# Antibody side chains at the surface of a PilZ domain protein

The target is a PilZ domain-containing protein from Marinobacter: MEHRLSKRIPGRVSLLVFKRGMPVATGLVQDASRRGVFVATDYDDVKLNQTVELELYYPDRTMESLRRLKAHVVRKSEQGIGLDFDMVENDALCIAHLLQWLQQHPKAQRHYSPMH

The starting antibody Fv, with VH and VL each numbered sequentially: VH: QVQLVESGGGVVRPGRSLRLSCAASGFTFSKTPMNWVRQAPGKGLEWVAYILNQGDVKYYRDSVKGRFTISRDDSKNTLYLQMNSLRTEDTAVYYCARINTSYSESNPSLTAMDVWGLGTTVTVSS VL: DIVMTQSPLSLSVTPGEPASISCRSSQSLVSDNGDNVLDWYLQKPGHSPQLLIYLASNRFSGVPDRFSGSGSGTEYTLKISRVEAEDVGVYYCMQMFQLPPTFGQGTKLEIK

This is the structural model for those sequences.
């Protein structure tokens, strides 16, 4: 069976990062897929495989039950944290809602002109 | 050499205001979440307020919500607690404390308050 | 809110003898990573609180090894293997697992 890479959808969603139940940082979703999310943040006090929780803030006041995601750290960089949803339990509706939001609100689209 | 020093306490009548300050040194204040914790005379410790680093994310105990405002000025390495509409039950020693969230191989990442200030006393009486 | 209940609220100990303080939480303090998110503080007379134990069982830097913490879920214990005069004060358990953070009532330790 051939594995398919999840398509990453760019966008912007503000969030809080929770570590061990406490909010520890702010961040911004820059892209997401069914398998994970990249969060732009200057917070670097995490280690690989550590589980964090994200509380997402959608401009349209999405219900609280759809705003929480758990993920574990798979990558650290100066620009942020790569997170994976694999091996953690999430309500599938939460991930689906994020991806739908990002699809409906494409990154960098503001009065975009077609190629001239 | 990490240090926190509170100031601004005093004796005031109910309904008045005070502003507490907490001067921080010896660590990167702008990356550090901060707490206020208080202790009434002869009583135990009570959490008051919490502020994240950048971004103005703030949390309060229910009994002070709407009356107290936690804030920070990262350019001055200073934490504040603006206390309005003071009540006699607000009488306490007020401590600032940092949450150590730093990771290192010799110290597992902490979520505890590893450094506390010396405290400043607020007395609200008629 | 998570209620933290300490017992005993006061104890007197002969120097050199052990002491044990219990802390019970109204809800589990176990994180997704399996950490027990429970800290212990000591407030010596006339001083601000100081961290002793974090994540239930880890001694903070500079804390003597006669102090140990244990427990999981909702039940936690702080032990002092041989009490010394400098150990006098009030011991607090505390959770910062869920907002609002909450403390136990405190346990006053005195020397007989």
């Amino acid at each position: 069976m051939e594995h398919r890479l999840s398509k990453r959808i760019p966008g912007r969603v503000s969030l809080l990062v929770f570590k061990r139940g406490m909010p520890v940082a702010t961040g911004l979703v820059q892209d997401a897929s069914r398998r994970g999310v990249f969060v732009a943040t200057d917070y670097d006090d995490v280690k690989l495989n550590q589980t964090v929780e994200l509380e997402l803030y959608y401009p349209d006041r999405t219900m609280e039950s759809l705003r929480r995601l758990k993920a574990h750290v798979v990558r650290k960089s100066e620009q942020g944290i790569g997170l994976d949803f694999d091996m953690v339990e999430n309500d599938a509706l939460c991930i689906a809602h994020l991806l739908q939001w990002l699809q409906q609100h494409p990154k960098a689209q503001r009065h975009y002109s077609p190629m001239h | 050499q990490v240090q926190l020093v509170e100031s601004g306490g005093g004796v005031v009548r109910p309904g008045r205001s005070l502003r507490l300050s907490c001067a921080a040194s010896g660590f990167t204040f702008s990356k550090t979440p901060m707490n206020w914790v208080r202790q009434a005379p002869g009583k135990g410790l009570e959490w008051v307020a919490y502020i994240l680093n950048q971004g103005d994310v703030k949390y309060y105990r229910d009994s002070v919500k709407g009356r107290f405002t936690i804030s920070r000025d990262d350019s001055k390495n200073t934490l504040y607690l603006q206390m309005n509409s003071l009540r006699t039950e607000d009488t306490a020693v007020y401590y600032c404390a940092r949450i150590n969230t730093s990771y290192s191989e010799s110290n597992p990442s902490l979520t505890a308050m590893d450094v506390w200030g010396l405290g400043t006393t607020v007395t609200v009486s008629s | 809110d998570i209620v933290m209940t300490q017992s005993p609220l006061s104890l007197s100990v002969t120097p050199g003898e052990p002491a044990s303080i219990s802390c019970r939480s109204s809800q589990s303090l176990v994180s997704d990573n399996g950490d027990n998110v429970l800290d212990w503080y000591l407030q010596k007379p006339g001083h601000s609180p100081q961290l002793l134990i974090y994540l239930a069982s880890n001694r903070f830097s500079g804390v003597p090894d006669r102090f140990s913490g244990s427990g999981s879920g909702t039940e936690y214990t702080l032990k002092i293997s041989r009490v010394e005069a400098e150990d006098v004060g009030v011991y607090y358990c505390m959770q910062m697992f869920q907002l609002p953070p909450t403390f136990g009532q405190g346990t006053k330790l005195e020397i007989k």

Every structure and every effect on binding here is predicted by a model, not measured.

## Around the target's Met22–Ala25 strand

Round 1 combines VH L52M and VH S109Q. VH Leu52 rests on target Pro23, Val24 and Ala25, while VH Ser109 hydrogen-bonds to target Lys19, Asp45 and, through its backbone, Arg20. The predicted effect on binding is highly unfavorable, so the start remains the running best. The variant has no reliable placement on the target. Either longer side chain may fit poorly.

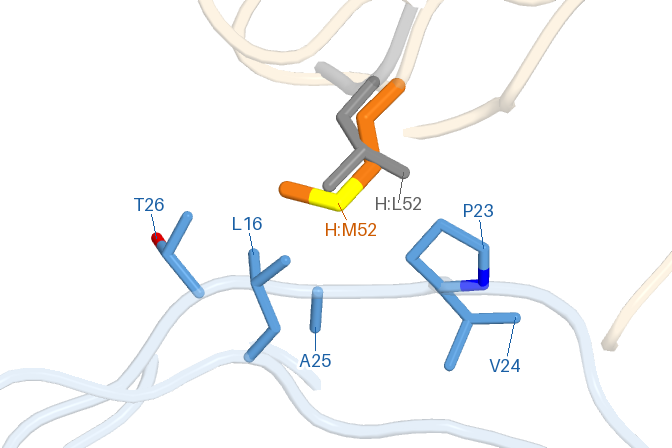
VH L52M, with the old side chain in gray, the new one in orange, and target residues including Pro23, Val24 and Ala25 in blue. The close-ups each come from a single predicted structure, whose polar contacts are dashed; the description keeps to bonds found in a majority of the models.

Round 2 tries VH Y50W, VH L52E and VL V37E. On the strand that VH Leu52 touches, VH Tyr50 lies against target Met22 and Pro23 and hydrogen-bonds to the latter's backbone. VL Val37 touches target Arg20. In the model, the variant seems to bind far less strongly than the running best. Its contacts are uncertain, but losing the tyrosine hydroxyl or burying carboxylates at nonpolar positions could be costly.

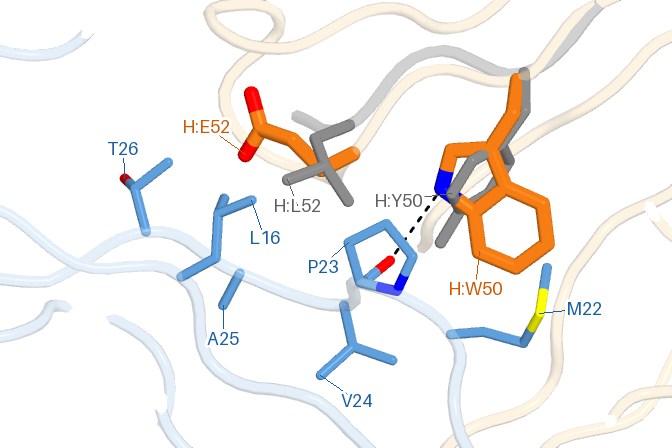
VH L52E and VH Y50W beside target Leu16 and Met22 through Thr26.

Round 3 makes only VL L99W, replacing a leucine that sits against target Met22 and Pro23. The predicted grip on the target loosens. No dependable pose emerges, though the indole ring is plausibly too bulky for a space that suits leucine.

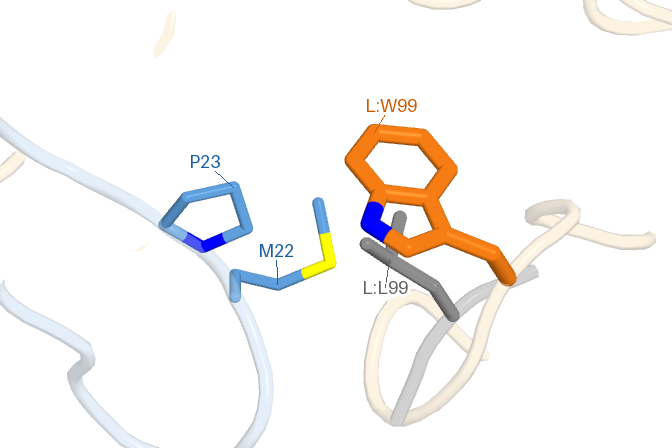
VL L99W with target Met22 and Pro23.

Round 4 brings VH P33D, VH L110H and VL L55I. VH Pro33 grazes target Val24, VH Leu110 grazes target Lys19, and VL Leu55 leans on target Arg20. Given these changes, the model expects greatly diminished binding. The pose is uncertain, and the old contacts explain little. The proline or the VH leucine may help shape its own loop.

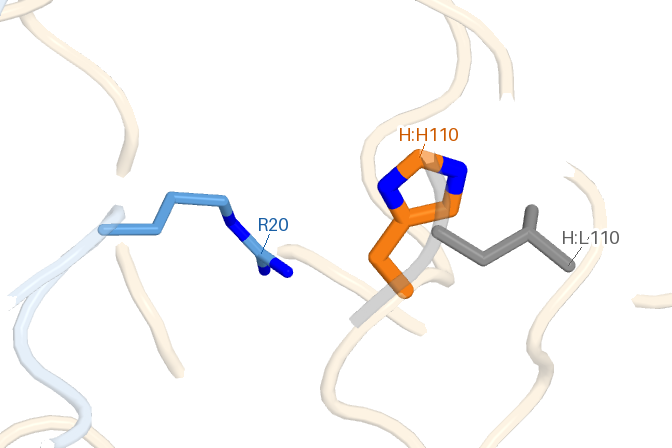
VH L110H near target Arg20.

## Target Lys70, Met22 and Pro23

Round 5 tests VL D32S, at an aspartate that touches target Thr51 and forms a salt bridge with target Lys70. The prediction is essentially no effect, and the change is not kept. Serine loses the bridge and only brushes target Thr51. The ion pair therefore appears dispensable, perhaps because its attraction barely repays the cost of displacing water from the charges.

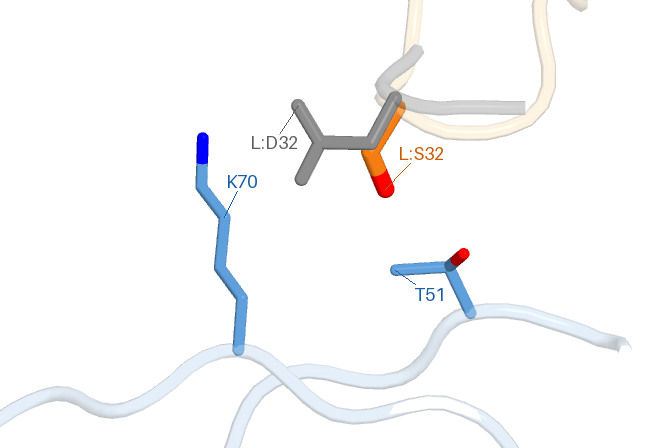
VL D32S with target Thr51 and Lys70.

Round 6 pairs VL S31D with VL M96E, whose original residues meet target Arg20 and Met22, respectively. The variant is predicted to bind about as strongly as the running best and is set aside. VL Asp31 only skims target Arg20, VL Glu96 lightly touches target Arg20, Gly21 and Met22, and VH Leu52 slips off target Pro23. Close packing at these two VL positions seems optional.

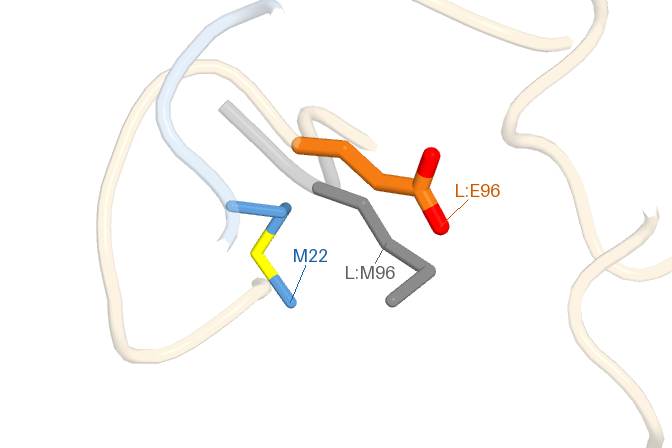
VL M96E beside target Met22.

Round 7 introduces VH Y59H, VH T101R and VL D32I. VH Tyr59 covers target Pro23, VH Thr101 touches target Asp45, and VL Asp32 pairs with target Lys70. The modelled grip loosens sharply. Without a trustworthy pose, the cause stays open. Histidine offers less packing surface, and arginine may be crowded or repelled by nearby target lysines.

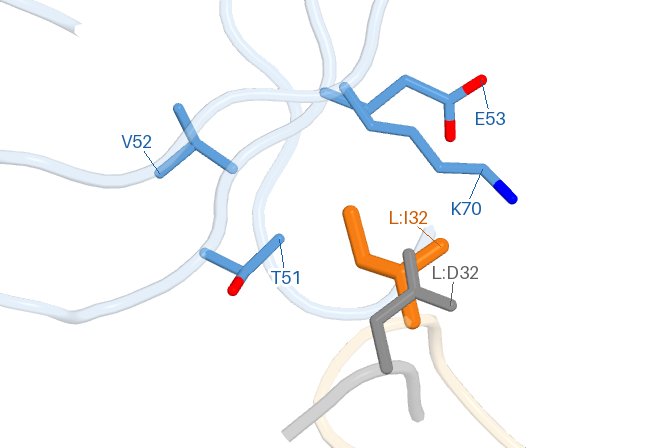
VL D32I with target Thr51, Val52, Glu53 and Lys70.

Round 8 makes VH Y59M and VL M96Y, replacing the tyrosine on target Pro23 and the methionine on target Met22. Given this pair, the model expects much weaker binding. It cannot place the variant confidently. The VH site may need a large ring, or the VL site may lack room for one.

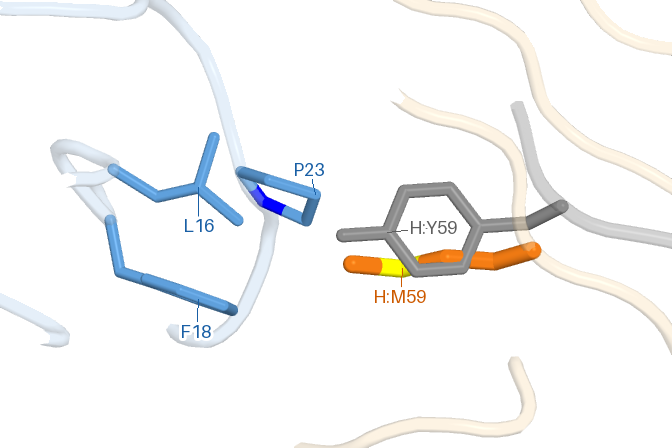
VH Y59M with target Leu16, Phe18 and Pro23.

Round 9 combines VH P33Y and VL D35W. VH Pro33 hardly reaches target Val24, whereas VL Asp35 lies against target Arg20 in a salt bridge. The predicted effect is unfavorable, and the start is still the running best. The new contacts are unresolved, but tryptophan cannot form that bridge, and either ring could cause crowding.

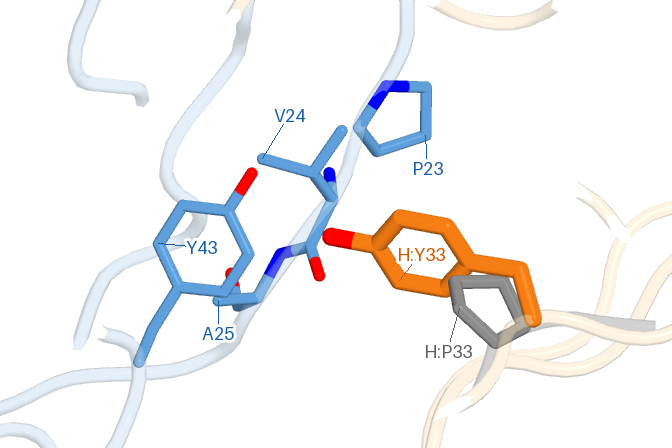
VH P33Y laid onto the earlier design's pose, with target Pro23, Val24, Ala25 and Tyr43.

## Target Thr51 and the Arg20 loop

Round 10 makes VL N33D. The asparagine rests on target Thr51 and hydrogen-bonds to both its backbone and its side chain. In the model, this variant seems to bind far more strongly than the running best, and it takes over that role. VL Asp33 keeps those interactions and adds packing against target Gln50, while VH Leu52 loses contact with target Pro23. Aspartate is nearly the same size as asparagine, so charge is a likely cause. A carboxylate may accept stronger hydrogen bonds and suit a surface bearing target Arg20, Lys47 and Lys70.

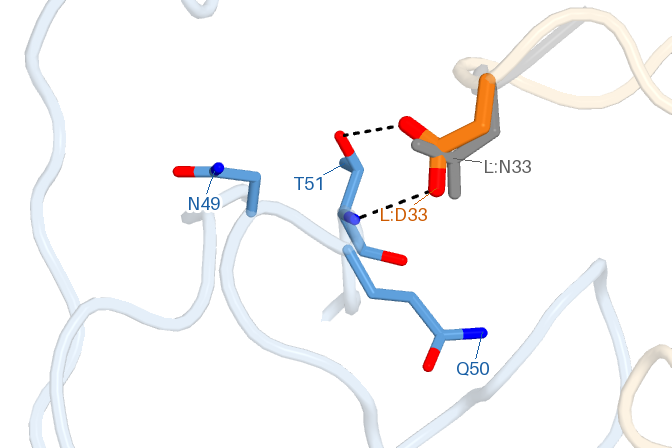
VL N33D with target Asn49, Gln50 and Thr51.

Round 11 adds VH S109D and VH T111Q. VH Ser109 hydrogen-bonds to target Lys19, Arg20 and Asp45, and VH Thr111 just reaches target Lys19 and Arg20. The predicted grip tightens, and both changes are carried forward. VH Asp109 keeps its backbone bond to target Arg20 and trades the others for a salt bridge with target Lys47. VH Gln111 hydrogen-bonds to the backbone of target Lys19. Charge pairing and longer reach may both help, but their shares cannot be separated.

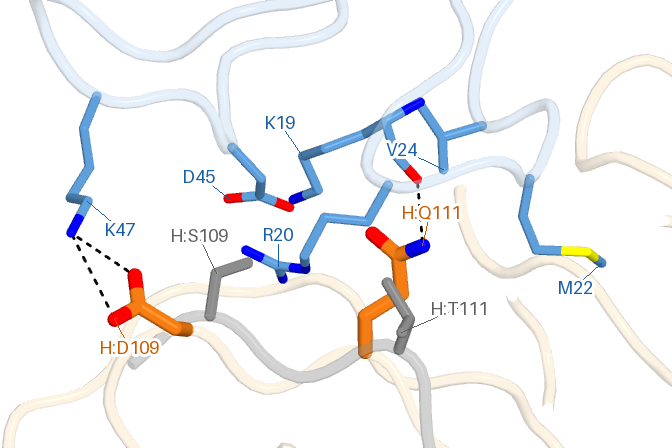
VH S109D and VH T111Q with target residues including Lys19, Arg20, Asp45 and Lys47.

Round 12 tests VL L55V, shortening the leucine that leans on target Arg20. Given this change, the model expects roughly unaltered binding, so leucine stays. Valine scarcely reaches the arginine, while VH Thr101 gains a hydrogen bond to target Tyr43. The lost packing may be minor, or the new bond may offset it.

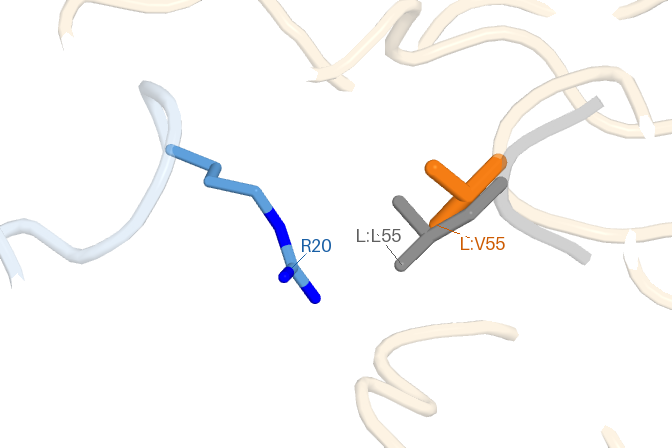
VL L55V beside target Arg20.

## Around target Leu16 and the Asp45 loop

Round 13 brings VH Q54T, VH Y59W and VH I99L. VH Gln54 touches target Thr26, VH Tyr59 covers target Pro23, and VH Ile99 has no consistent target contact. The predicted effect is favorable, and all three join the running best. VH Thr54 stays on target Thr26, VH Trp59 spans target Leu16 and Pro23, and VH Leu99 brushes target Val24. Elsewhere, VH Thr101 gains a hydrogen bond to target Tyr43 and packing on target Asp45, to which VH Ser102 also gains a hydrogen bond. Broader nonpolar coverage or a better-seated CDR-H3 loop could be responsible, with no single change isolated.

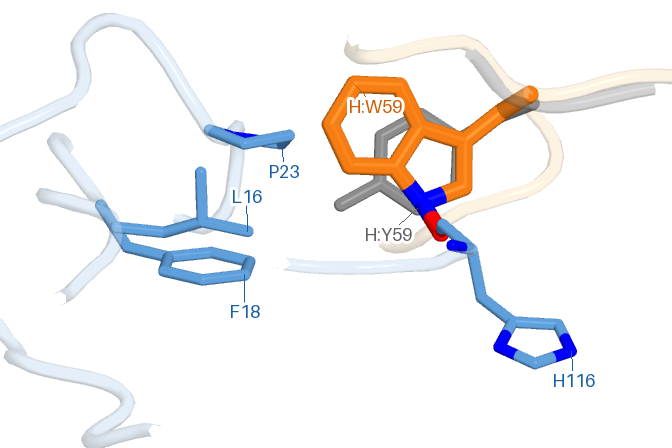
VH Y59W with target Leu16, Phe18, Pro23 and His116.

Round 14 pairs VH S102Y with VL D33Q. VH Ser102 hydrogen-bonds to target Asp45, and VL Asp33 engages target Gln50 and Thr51. The variant is predicted to bind less strongly than the running best and is dropped. VL Gln33 keeps the packing and bonds to the backbones of target Asn49 and Thr51, but no longer to the threonine side chain. VH Tyr102 and VH Tyr103 bond to target Asp45 through their backbones. However, VH Thr101 and VH Tyr103 stop packing on that aspartate, and VH Tyr103 loses its bond to the target Val46 backbone. The missing VL charge or the rearranged VH loop could explain the decline.

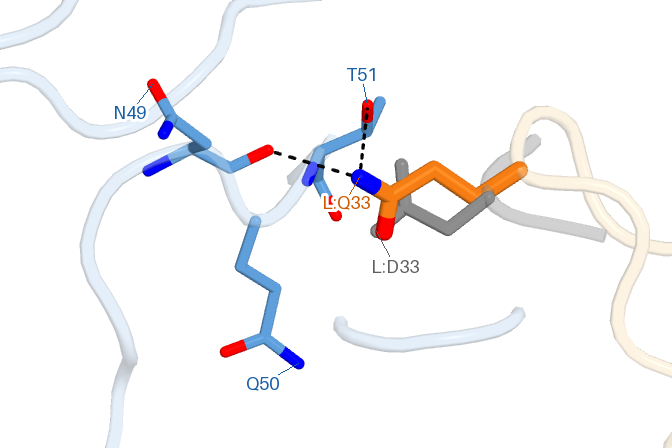
VL D33Q with target Asn49, Gln50 and Thr51.

Round 15 tries VH V57M and VH S102M, replacing the valine on target Leu16 and the serine bonded to target Asp45. The computed grip neither tightens nor loosens appreciably, and neither change is kept. VH Met57 still meets target Leu16, but VH Met102 only grazes target Asp45, and VH Tyr103 loses its contacts with target Asp45, Val46 and Lys47. These loop contacts seem to matter little, which points tentatively to the VL change in round 14.

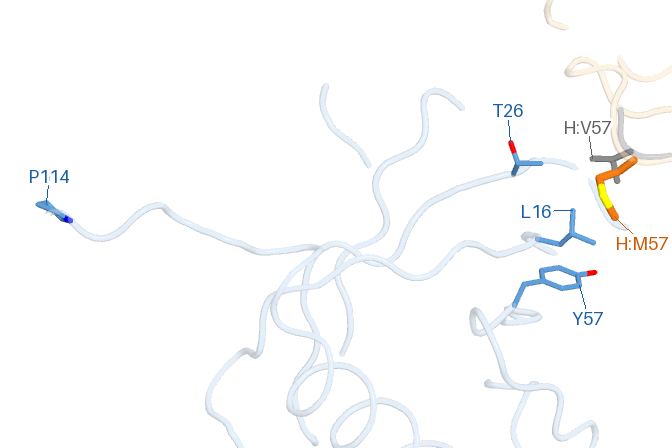
VH V57M with target Leu16, Thr26, Tyr57 and Pro114.

Round 16 makes VH W59Y, VH Y103H and VL D32Y. VH Trp59 spans target Leu16 and Pro23, VH Tyr103 lies along target Asp45 through Lys47, and VL Asp32 pairs with target Lys70. Given these changes, the model expects little difference in binding, so the running best stands. VH Tyr59 keeps only target Pro23, VH His103 skims target Asp45 and Lys47, and VH Ser102 loses its bond to target Asp45. VL Tyr32 gives up the salt bridge but rests on target Thr51, Lys70 and Val88 and hydrogen-bonds to the target Glu89 backbone. Gains in VL may balance losses in VH.

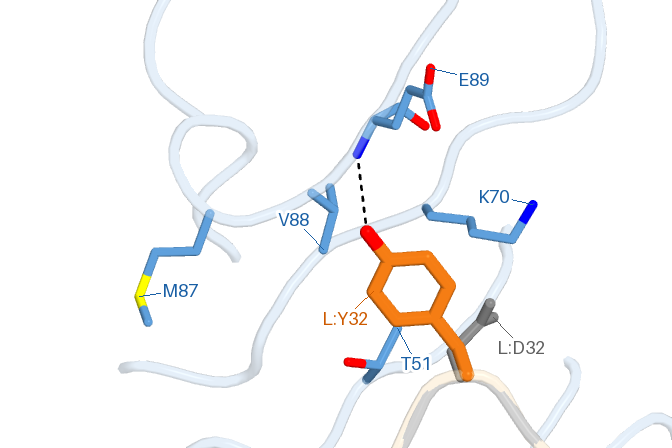
VL D32Y with target Thr51, Lys70, Met87, Val88 and Glu89.

Round 17 combines VH N53Y, VH Y103L and VL M96N. VH Asn53 brushes target Val24, VH Tyr103 lines target Asp45 through Lys47, and VL Met96 meets target Met22. The predicted effect is about neutral, and none is retained. VH Tyr53 touches target Ala25 and hydrogen-bonds to target Asp42. VH Leu103 and VL Asn96 preserve the old packing, though the bond to target Val46 disappears. VL Ser31 gains contact with target Arg20, while VH Ser102 loses its bond to target Asp45 and VL Asp33 leaves target Gln50. These exchanges may cancel out.

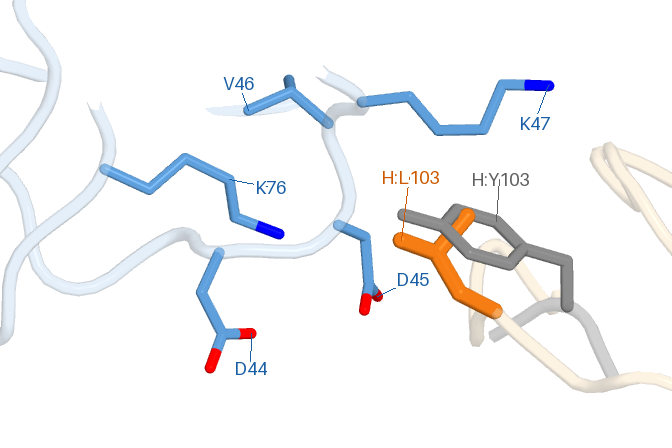
VH Y103L with target Asp44 through Lys47 and Lys76.

## The interface as a whole

The overall best is the round 13 design, predicted to bind far more strongly than the start. It carries VL N33D together with VH Q54T, Y59W, I99L, S109D and T111Q.

Its sequence is: VH: QVQLVESGGGVVRPGRSLRLSCAASGFTFSKTPMNWVRQAPGKGLEWVAYILNTGDVKWYRDSVKGRFTISRDDSKNTLYLQMNSLRTEDTAVYYCARLNTSYSESNPDLQAMDVWGLGTTVTVSS VL: DIVMTQSPLSLSVTPGEPASISCRSSQSLVSDDGDNVLDWYLQKPGHSPQLLIYLASNRFSGVPDRFSGSGSGTEYTLKISRVEAEDVGVYYCMQMFQLPPTFGQGTKLEIK

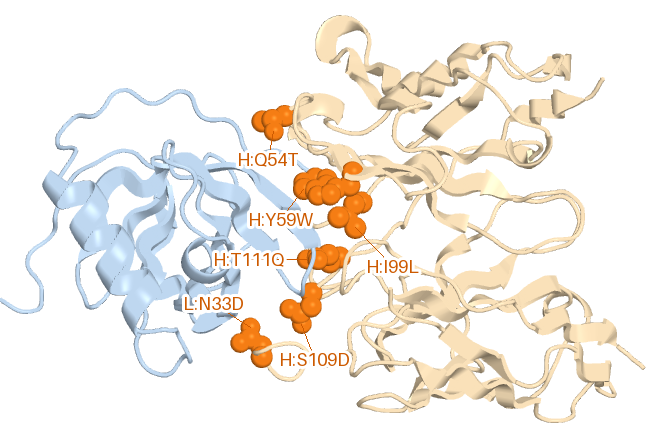
The whole final complex, with the target in pale blue, the binder in pale orange and side chains that differ from the start as orange spheres.

The predictions favor short acidic side chains on the polar part of this site. The clearest case is VL Asp33 against target Gln50 and Thr51, the only gain traced to a single change. In the best design, VL Asp35 pairs with target Arg20, VH Asp109 pairs with target Arg20 and Lys47, and VH Gln111 reaches the target Lys19 backbone.

Over target Leu16 and Met22 through Ala25, they favor aromatic and aliphatic cover from VH Tyr50, VH Leu52, VL Leu99 and tryptophan or tyrosine at VH position 59. VL position 32 and VH positions 57, 102 and 103 appear more permissive, each accepting some replacement with little change in predicted binding.

The predictions argue against tryptophan at VL position 99 and neutral amides at VL position 33. With less certainty, because the changes came in groups, they also discourage replacing VH Pro33, VH Leu52 or VL Asp35, or giving up the large ring at VH position 59.